# A minibinder for phosphoglycerate mutase

An exposed isoleucine on a helix of phosphoglycerate mutase lay at the heart of this site, offering its branched, nonpolar side chain to a 70-residue minibinder.

Target sequence: MLLYFVRHGKTEWNEEGRFQGANGDSPLLKEAYADISKLGQVLAPITFDKAFSSDLKRAKDTAQLLMANNHKPQVITETKALREWALGKLEGQKISLVEAIYPSQMQAFRQNLGIFRPHLFEAESVFQATHRLETFLKENLSLHEKHVLLVGHGAHLTASIRHLLGYEPARLRASGGLDNASLTILETDDLRHYKLLSWNDTSHYKS

Starting binder: SSEAARKRKRRAILALLREQRRLQGGSDDDEEEDEAVMAAADKLLGSSGVDFDELLEDQRAHISVLAASV

Predicted complex (target, then binder):
């Protein structure tokens, strides 16, 4: 089974350097539609057995555009399990301002989730964020699927995919994250052990 | 009063912010940045004194790292 993870296209709040989270939202940029369409052309010959997206508009719109380019489009099932990290009080704030206020904790959130203290922000814990994807996959896939599309968000997918690969909390985000409209591919035969085939592939829109 | 407590919290945050800027080689006098940071801090701080103490601890830890790198 191959799992195709896509981070939603670039949004206004991404460009402004703002936290979006599970309750904040902003529209896709005009340039994001072109990048997503290029990814959709790469994915077009793949017949997906199942397609999932976050129920947040930026992810849903990305998933719909990918399927509009597909030779055999699938119905997209929306799920809260693919939502961005619930960031509580951080949502809508400029990242640079929060980094001036909580420099050590923002470094922890970016690079070492082992020392991140989510209660300061009323944010989702590392355990909650990573386990909702793992649980969702086990409850919604039966191992008969060959190709599964999953469209989600940067912080959540980065940590959750590395959790599936067996990384400890301190390493989940230490080596960087996922670009907007990037493609990450995992392989699994049992929904317990995962092999990384491709990480953060942007070759469809970057030269 | 809660107004007086809020005013003391604002002064403490600004003092540490200005120290961070000084240690990074920047101007410690930036009224526009100070206003933006304080507006954001007001939204982040809850009613609990624990939130404020943890904010100060985070900033002081960062200042210690900056001072050690000089």
């Amino acid at each position: 089974m191959l799992l195709y993870f896509v981070r939603h296209g670039k949004t206004e709040w991404n460009e402004e350097g703002r936290f979006q989270g599970a309750n904040g939202d902003s529209p896709l940029l005009k340039e994001a539609y072109a990048d997503i369409s290029k990814l959709g052309q790469v994915l077009a010959p793949i017949t997906f057995d199942k397609a999932f997206s976050s129920d947040l508009k930026r992810a849903k719109d990305t998933a719909q555009l990918l399927m509009a380019n597909n030779h055999k489009p699938q119905v997209i099932t929306e799920t809260k399990a693919l939502r961005e990290w619930a960031l509580g009080k951080l949502e809508g704030q400029k990242i640079s301002l929060v980094e001036a206020i909580y420099p050590s904790q923002m470094q922890a959130f970016r690079q070492n989730l082992g020392i991140f203290r989510p209660h300061l922000f009323e944010a989702e814990s590392v355990f909650q964020a990573t386990h909702r994807l793992e649980t969702f996959l086990k409850e919604n896939l039966s191992l008969h699927e060959k190709h599964v599309l999953l469209v989600g968000h940067g912080a959540h997918l980065t940590a959750s995919i590395r959790h599936l690969l067996g990384y400890e909390p301190a390493r989940l985000r230490a080596s960087g994250g996922l670009d907007n409209a990037s493609l990450t591919i995992l392989e699994t035969d049992d929904l317990r052990h995962y092999k990384l085939l491709s990480w953060n592939d942007t070759s469809h829109y970057k030269s | 009063s809660s107004e007086a407590a809020r005013k003391r919290k604002r002064r403490a945050i600004l003092a540490l912010l200005r120290e961070q800027r000084r240690l990074q080689g920047g101007s410690d006098d930036d009224e526009e940045e100070d206003e933006a940071v304080m507006a954001a801090a007001d939204k982040l701080l809850g009613s609990s004194g624990v939130d404020f103490d943890e904010l100060l601890e985070d900033q002081r830890a960062h200042i210690s790292v900056l001072a050690a790198s000089v």

That isoleucine, target I101, formed a hydrophobic patch with L97 and Y102, which the binder's second and third helices covered. Target K89 and R117 supplied positive charges at its edges. All structures and binding outcomes described here were computed, not measured.

## Step 1: L44K and D58L

Binder L44 lay against target K89, L90, V98, I101 and Y102, with a backbone hydrogen bond to K89. Binder D58 rested by target Y102 and hydrogen-bonded to the backbone of S104 and Q105. Replacing both was far inferior to the start by the score, and no reliable pose emerged. A charge in the nonpolar patch or the loss of aspartate's hydrogen bonds could each have been responsible.

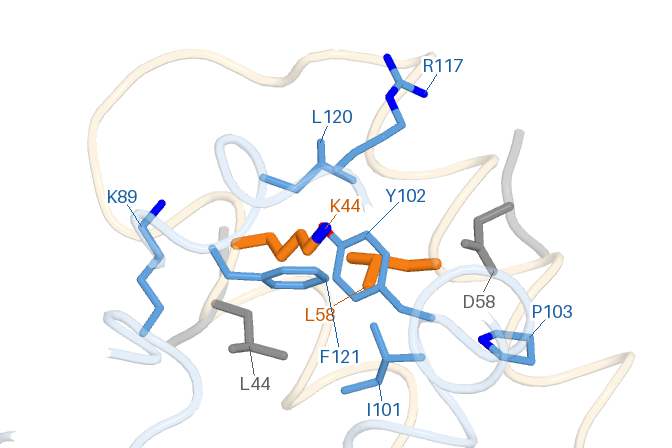
L44K and D58L overlaid on the earlier pose near target K89, I101 and Y102, with old side chains gray, new ones orange and target residues blue. In every panel, a dashed line is a polar contact in that particular model; the text follows the consensus of the predictions, so the two can differ.

## Step 2: G46A and Q59R

Binder G46, in a loop, grazed target K89, while Q59 hydrogen-bonded to the backbone of target A100. By the score, the pair was far inferior, leaving the binder's placement uncertain. The loop may have needed glycine's flexibility, or arginine may have fitted poorly beside A100.

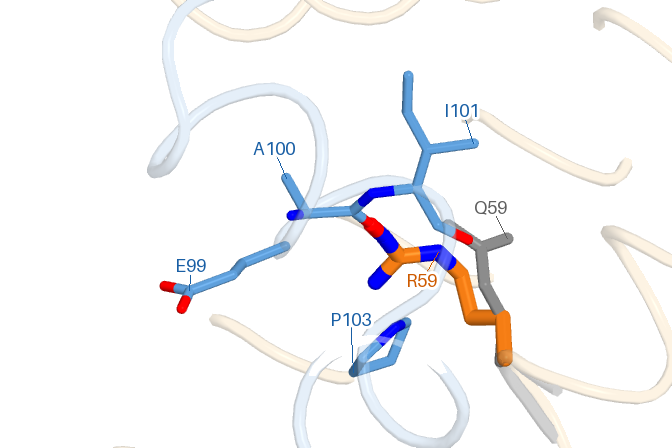
Q59R beside target E99, A100, I101 and P103.

## Step 3: Q24E

Binder Q24, in the first helix, had no lasting contact with the target. Glutamate proved superior by the score, and this became the best design so far. E24 also stayed clear of the target, so the contacts did not explain the gain.

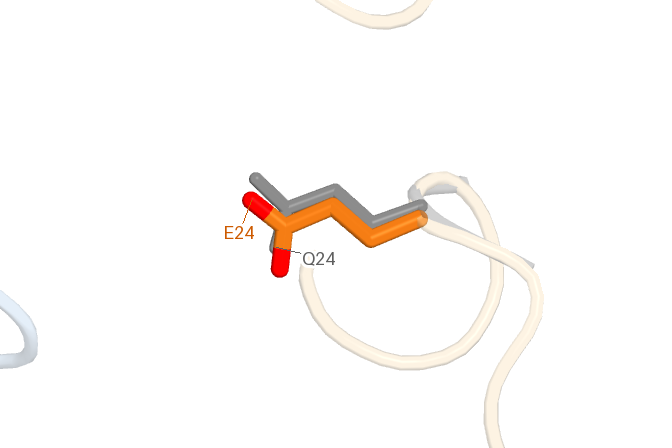
Q24E, with no target residue near enough to draw.

## Step 4: V50E

Binder V50, in the third helix, likewise made no consistent target contact. The replacement was inferior by the score and was dropped. E50 found no partner either; possibly another acid was unwelcome among the binder's nearby carboxylates.

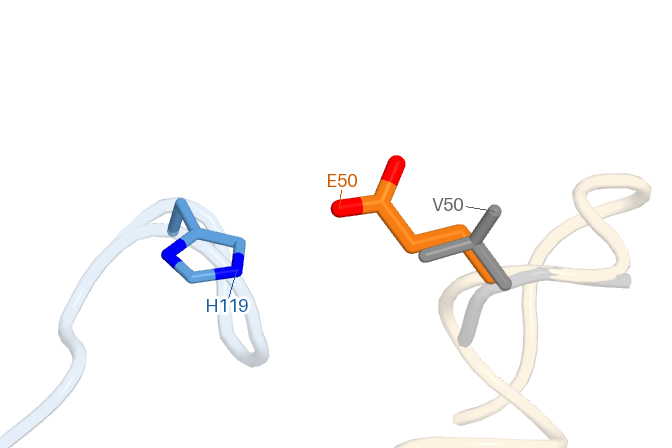
V50E near target H119.

## Step 5: A40V and D51L

Binder A40 sat against target L97. Binder D51, salt-bridged to target K89 at the start, by now only brushed Y102. Together the replacements were superior by the score, and both were kept.

V40 reached target Q93 and I101 as well as L97, and L51 met target L120. Binder E54 gained a hydrogen bond to target H119, while binder L44 lost touch with V98. Broader nonpolar coverage probably helped, though neither replacement could be credited alone.

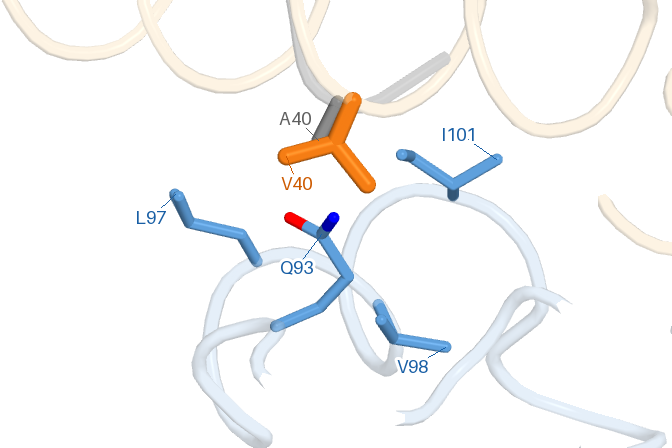
A40V among target Q93, L97, V98 and I101.

## Step 6: L45M

Binder L45 made only glancing contact with target Y102. Methionine was far inferior by the score to the best design so far, and gave no dependable pose. So light a contact hardly explained this; perhaps the longer side chain disturbed the packing between the binder's own helices.

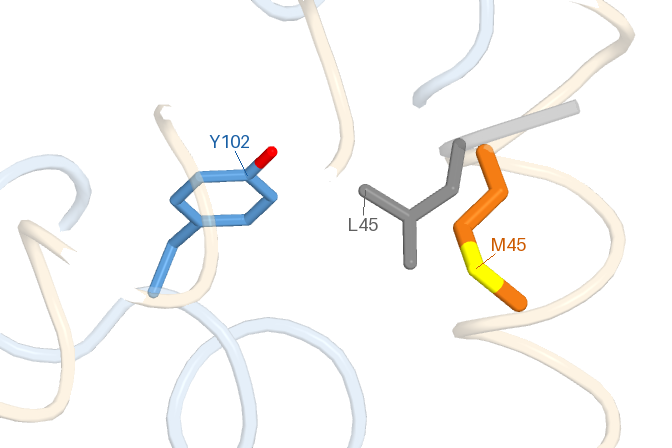
L45M next to target Y102.

## Step 7: E54D and D58N

Binder E54 formed a salt bridge with target R117, hydrogen-bonded to H119 and leaned on L120. Binder D58 still held the backbone of target S104 and Q105. The result was far inferior by the score, with no settled binding mode. Aspartate may have been too short to reach R117, and neutral asparagine is a weaker acceptor for backbone NH groups. Either could have mattered.

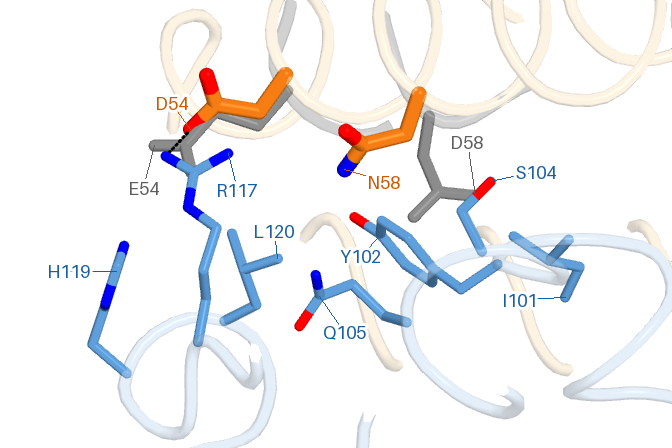
D58N and E54D near target S104, Q105, R117, H119 and L120.

## Step 8: Q59V and A61N

Binder Q59 now merely skimmed target A100, I101 and P103, and A61 skimmed S104. By the score this variant was far inferior, and it could not be placed with confidence. Both new residues favor helices less than those they replaced, so the third helix may have suffered.

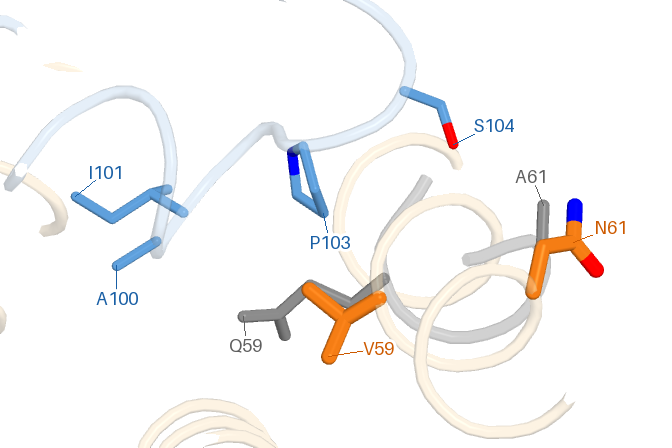
Q59V and A61N beside target A100, I101, P103 and S104.

## Step 9: V40A and L45I

Binder V40 covered target Q93, L97 and I101, while L45 lay at the fringe of Y102. The combination came out far inferior by the score and lacked a convincing pose. Alanine presumably gave up valine's reach, but earlier designs had docked with A40, so isoleucine at 45 was also suspect.

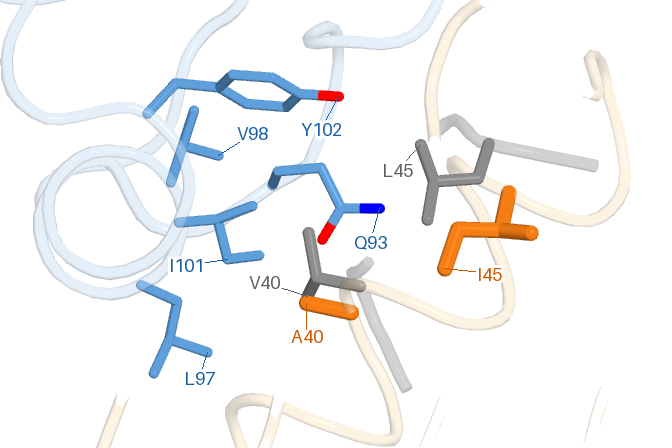
V40A and L45I with target Q93, L97, I101 and Y102.

## Step 10: K43E

Binder K43 lightly touched target K89 and Q93. Reversing its charge was far inferior by the score, and the pose became uncertain. An acid near K89 might have seemed attractive, and the contacts offered no explanation. Lysine may instead have helped balance the binder's acid-rich second helix.

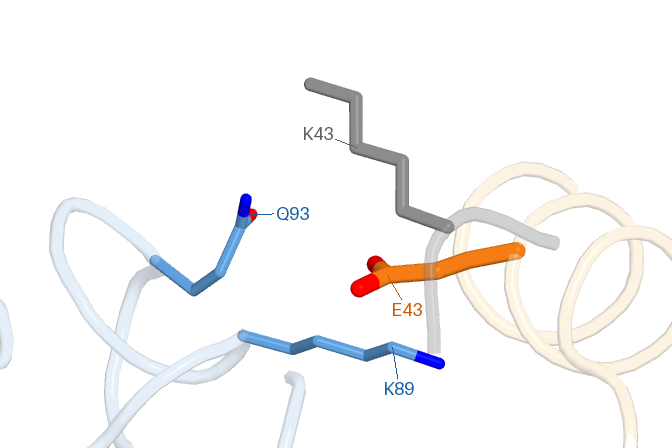
K43E overlaid on the earlier pose, near target K89 and Q93.

## Step 11: V37N and K43Y

Binder V37 rested against target I101, and K43 remained at the margin by K89 and Q93. This pair was far inferior by the score, without a trustworthy pose. Asparagine would have set a polar amide against the isoleucine, while tyrosine, like glutamate before it, removed the positive charge at 43. The two effects could not be separated.

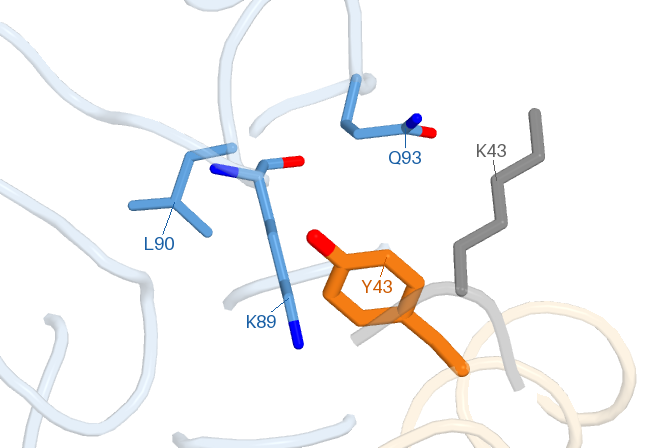
K43Y overlaid on the earlier pose, near target K89, L90 and Q93.

## Step 12: Q20I and L44Y

Binder Q20 grazed target A100 and P103. Binder L44 nestled against target K89, L90 and Y102, keeping its backbone hydrogen bond. Far inferior by the score, the variant had no well-defined placement. Tyrosine, like lysine earlier, may have misfitted a hollow suited to leucine, although neither was tried alone.

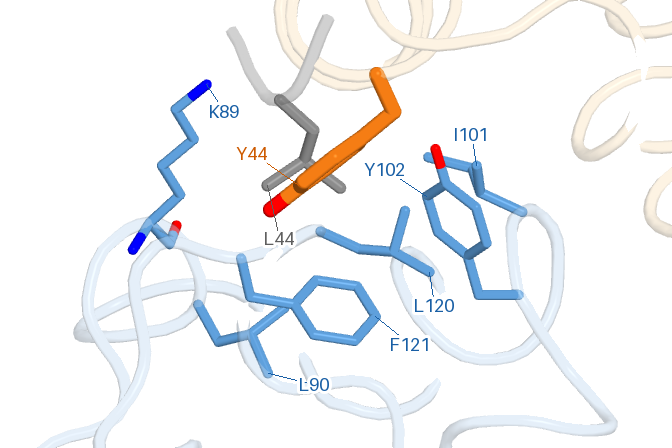
L44Y among target K89, L90, I101 and Y102.

## Step 13: L17F

Binder L17, in the first helix, just reached target A100. Phenylalanine was far inferior by the score. F17 did make fuller contact with A100, so added contact was no guarantee of improvement; the ring may have crowded the neighboring binder helices.

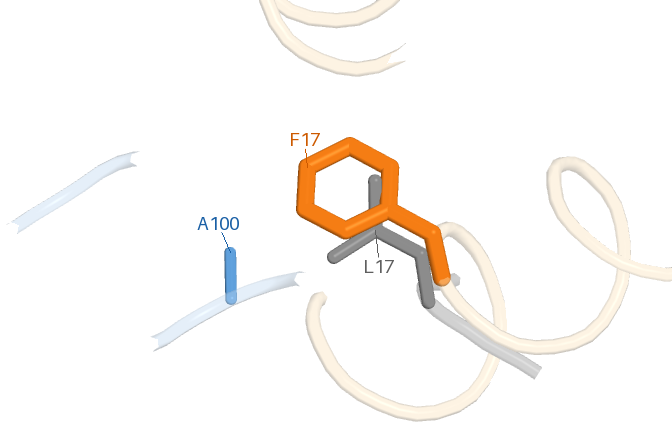
L17F beside target A100.

## Step 14: K9R and L45V

Binder K9 had no persistent target contact, and L45 still brushed target Y102. The pair was superior by the score and became the best design so far. R9 stayed off the target and V45 touched Y102 just as faintly, leaving the gain unexplained by contacts. Valine, smaller than methionine or isoleucine, may have fitted the binder's interior better, but arginine could also have contributed.

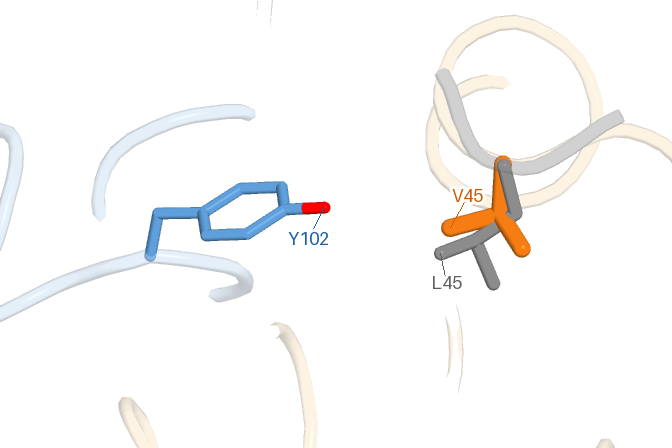
L45V next to target Y102.

## Step 15: E33F and A36K

Binder E33 skimmed target A100, and A36 lay against target L97. By the score, these replacements were far inferior, and neither was kept. F33 pressed against L97 and A100, K36 retained the L97 contact, and binder L17 settled onto A100. However, binder D58 lost its backbone hydrogen bond to target S104 and its packing against Q105. Added bulk at one end may have tilted the binder away from the other.

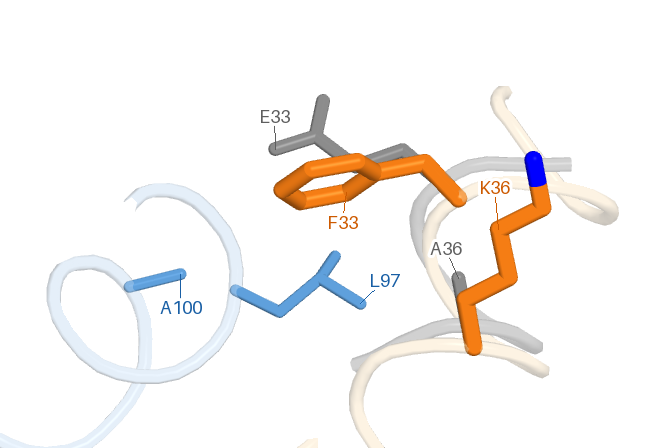
E33F and A36K beside target L97 and A100.

## The resulting design

The best design overall came from step 14 and carried K9R, Q24E, A40V, L45V and D51L. It was far superior to the start by the score, with a confidently predicted interface.

Final binder: SSEAARKRRRRAILALLREQRRLEGGSDDDEEEDEAVMAVADKLVGSSGVLFDELLEDQRAHISVLAASV

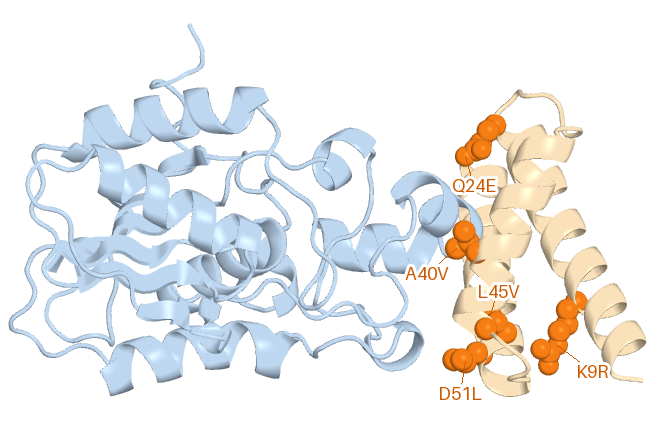
The final complex, with the target pale blue, the binder pale orange and side chains that differ from the start as orange spheres.

## What this target wants

The predictions favored a compact nonpolar face over target L90, L97, I101 and Y102, built from binder A36, V37, V40, A41, L44 and L55. Binder L51 extended that face to target L120, and H62 rested on target P103. Two acids completed it: a glutamate at binder 54, long enough to reach target R117, and an aspartate at 58 to meet the backbone of target S104 and Q105.

The predictions disfavored variants that put polar or charged side chains on the nonpolar face, altered the two acids or added aromatic bulk at the rim, although most of that evidence came from paired replacements. Single replacements argued against phenylalanine at binder 17, glutamate at 43 or 50, and methionine at 45. None of those positions had more than slight contact with the target, so the binder's own packing and charge probably deserve as much care as its interface.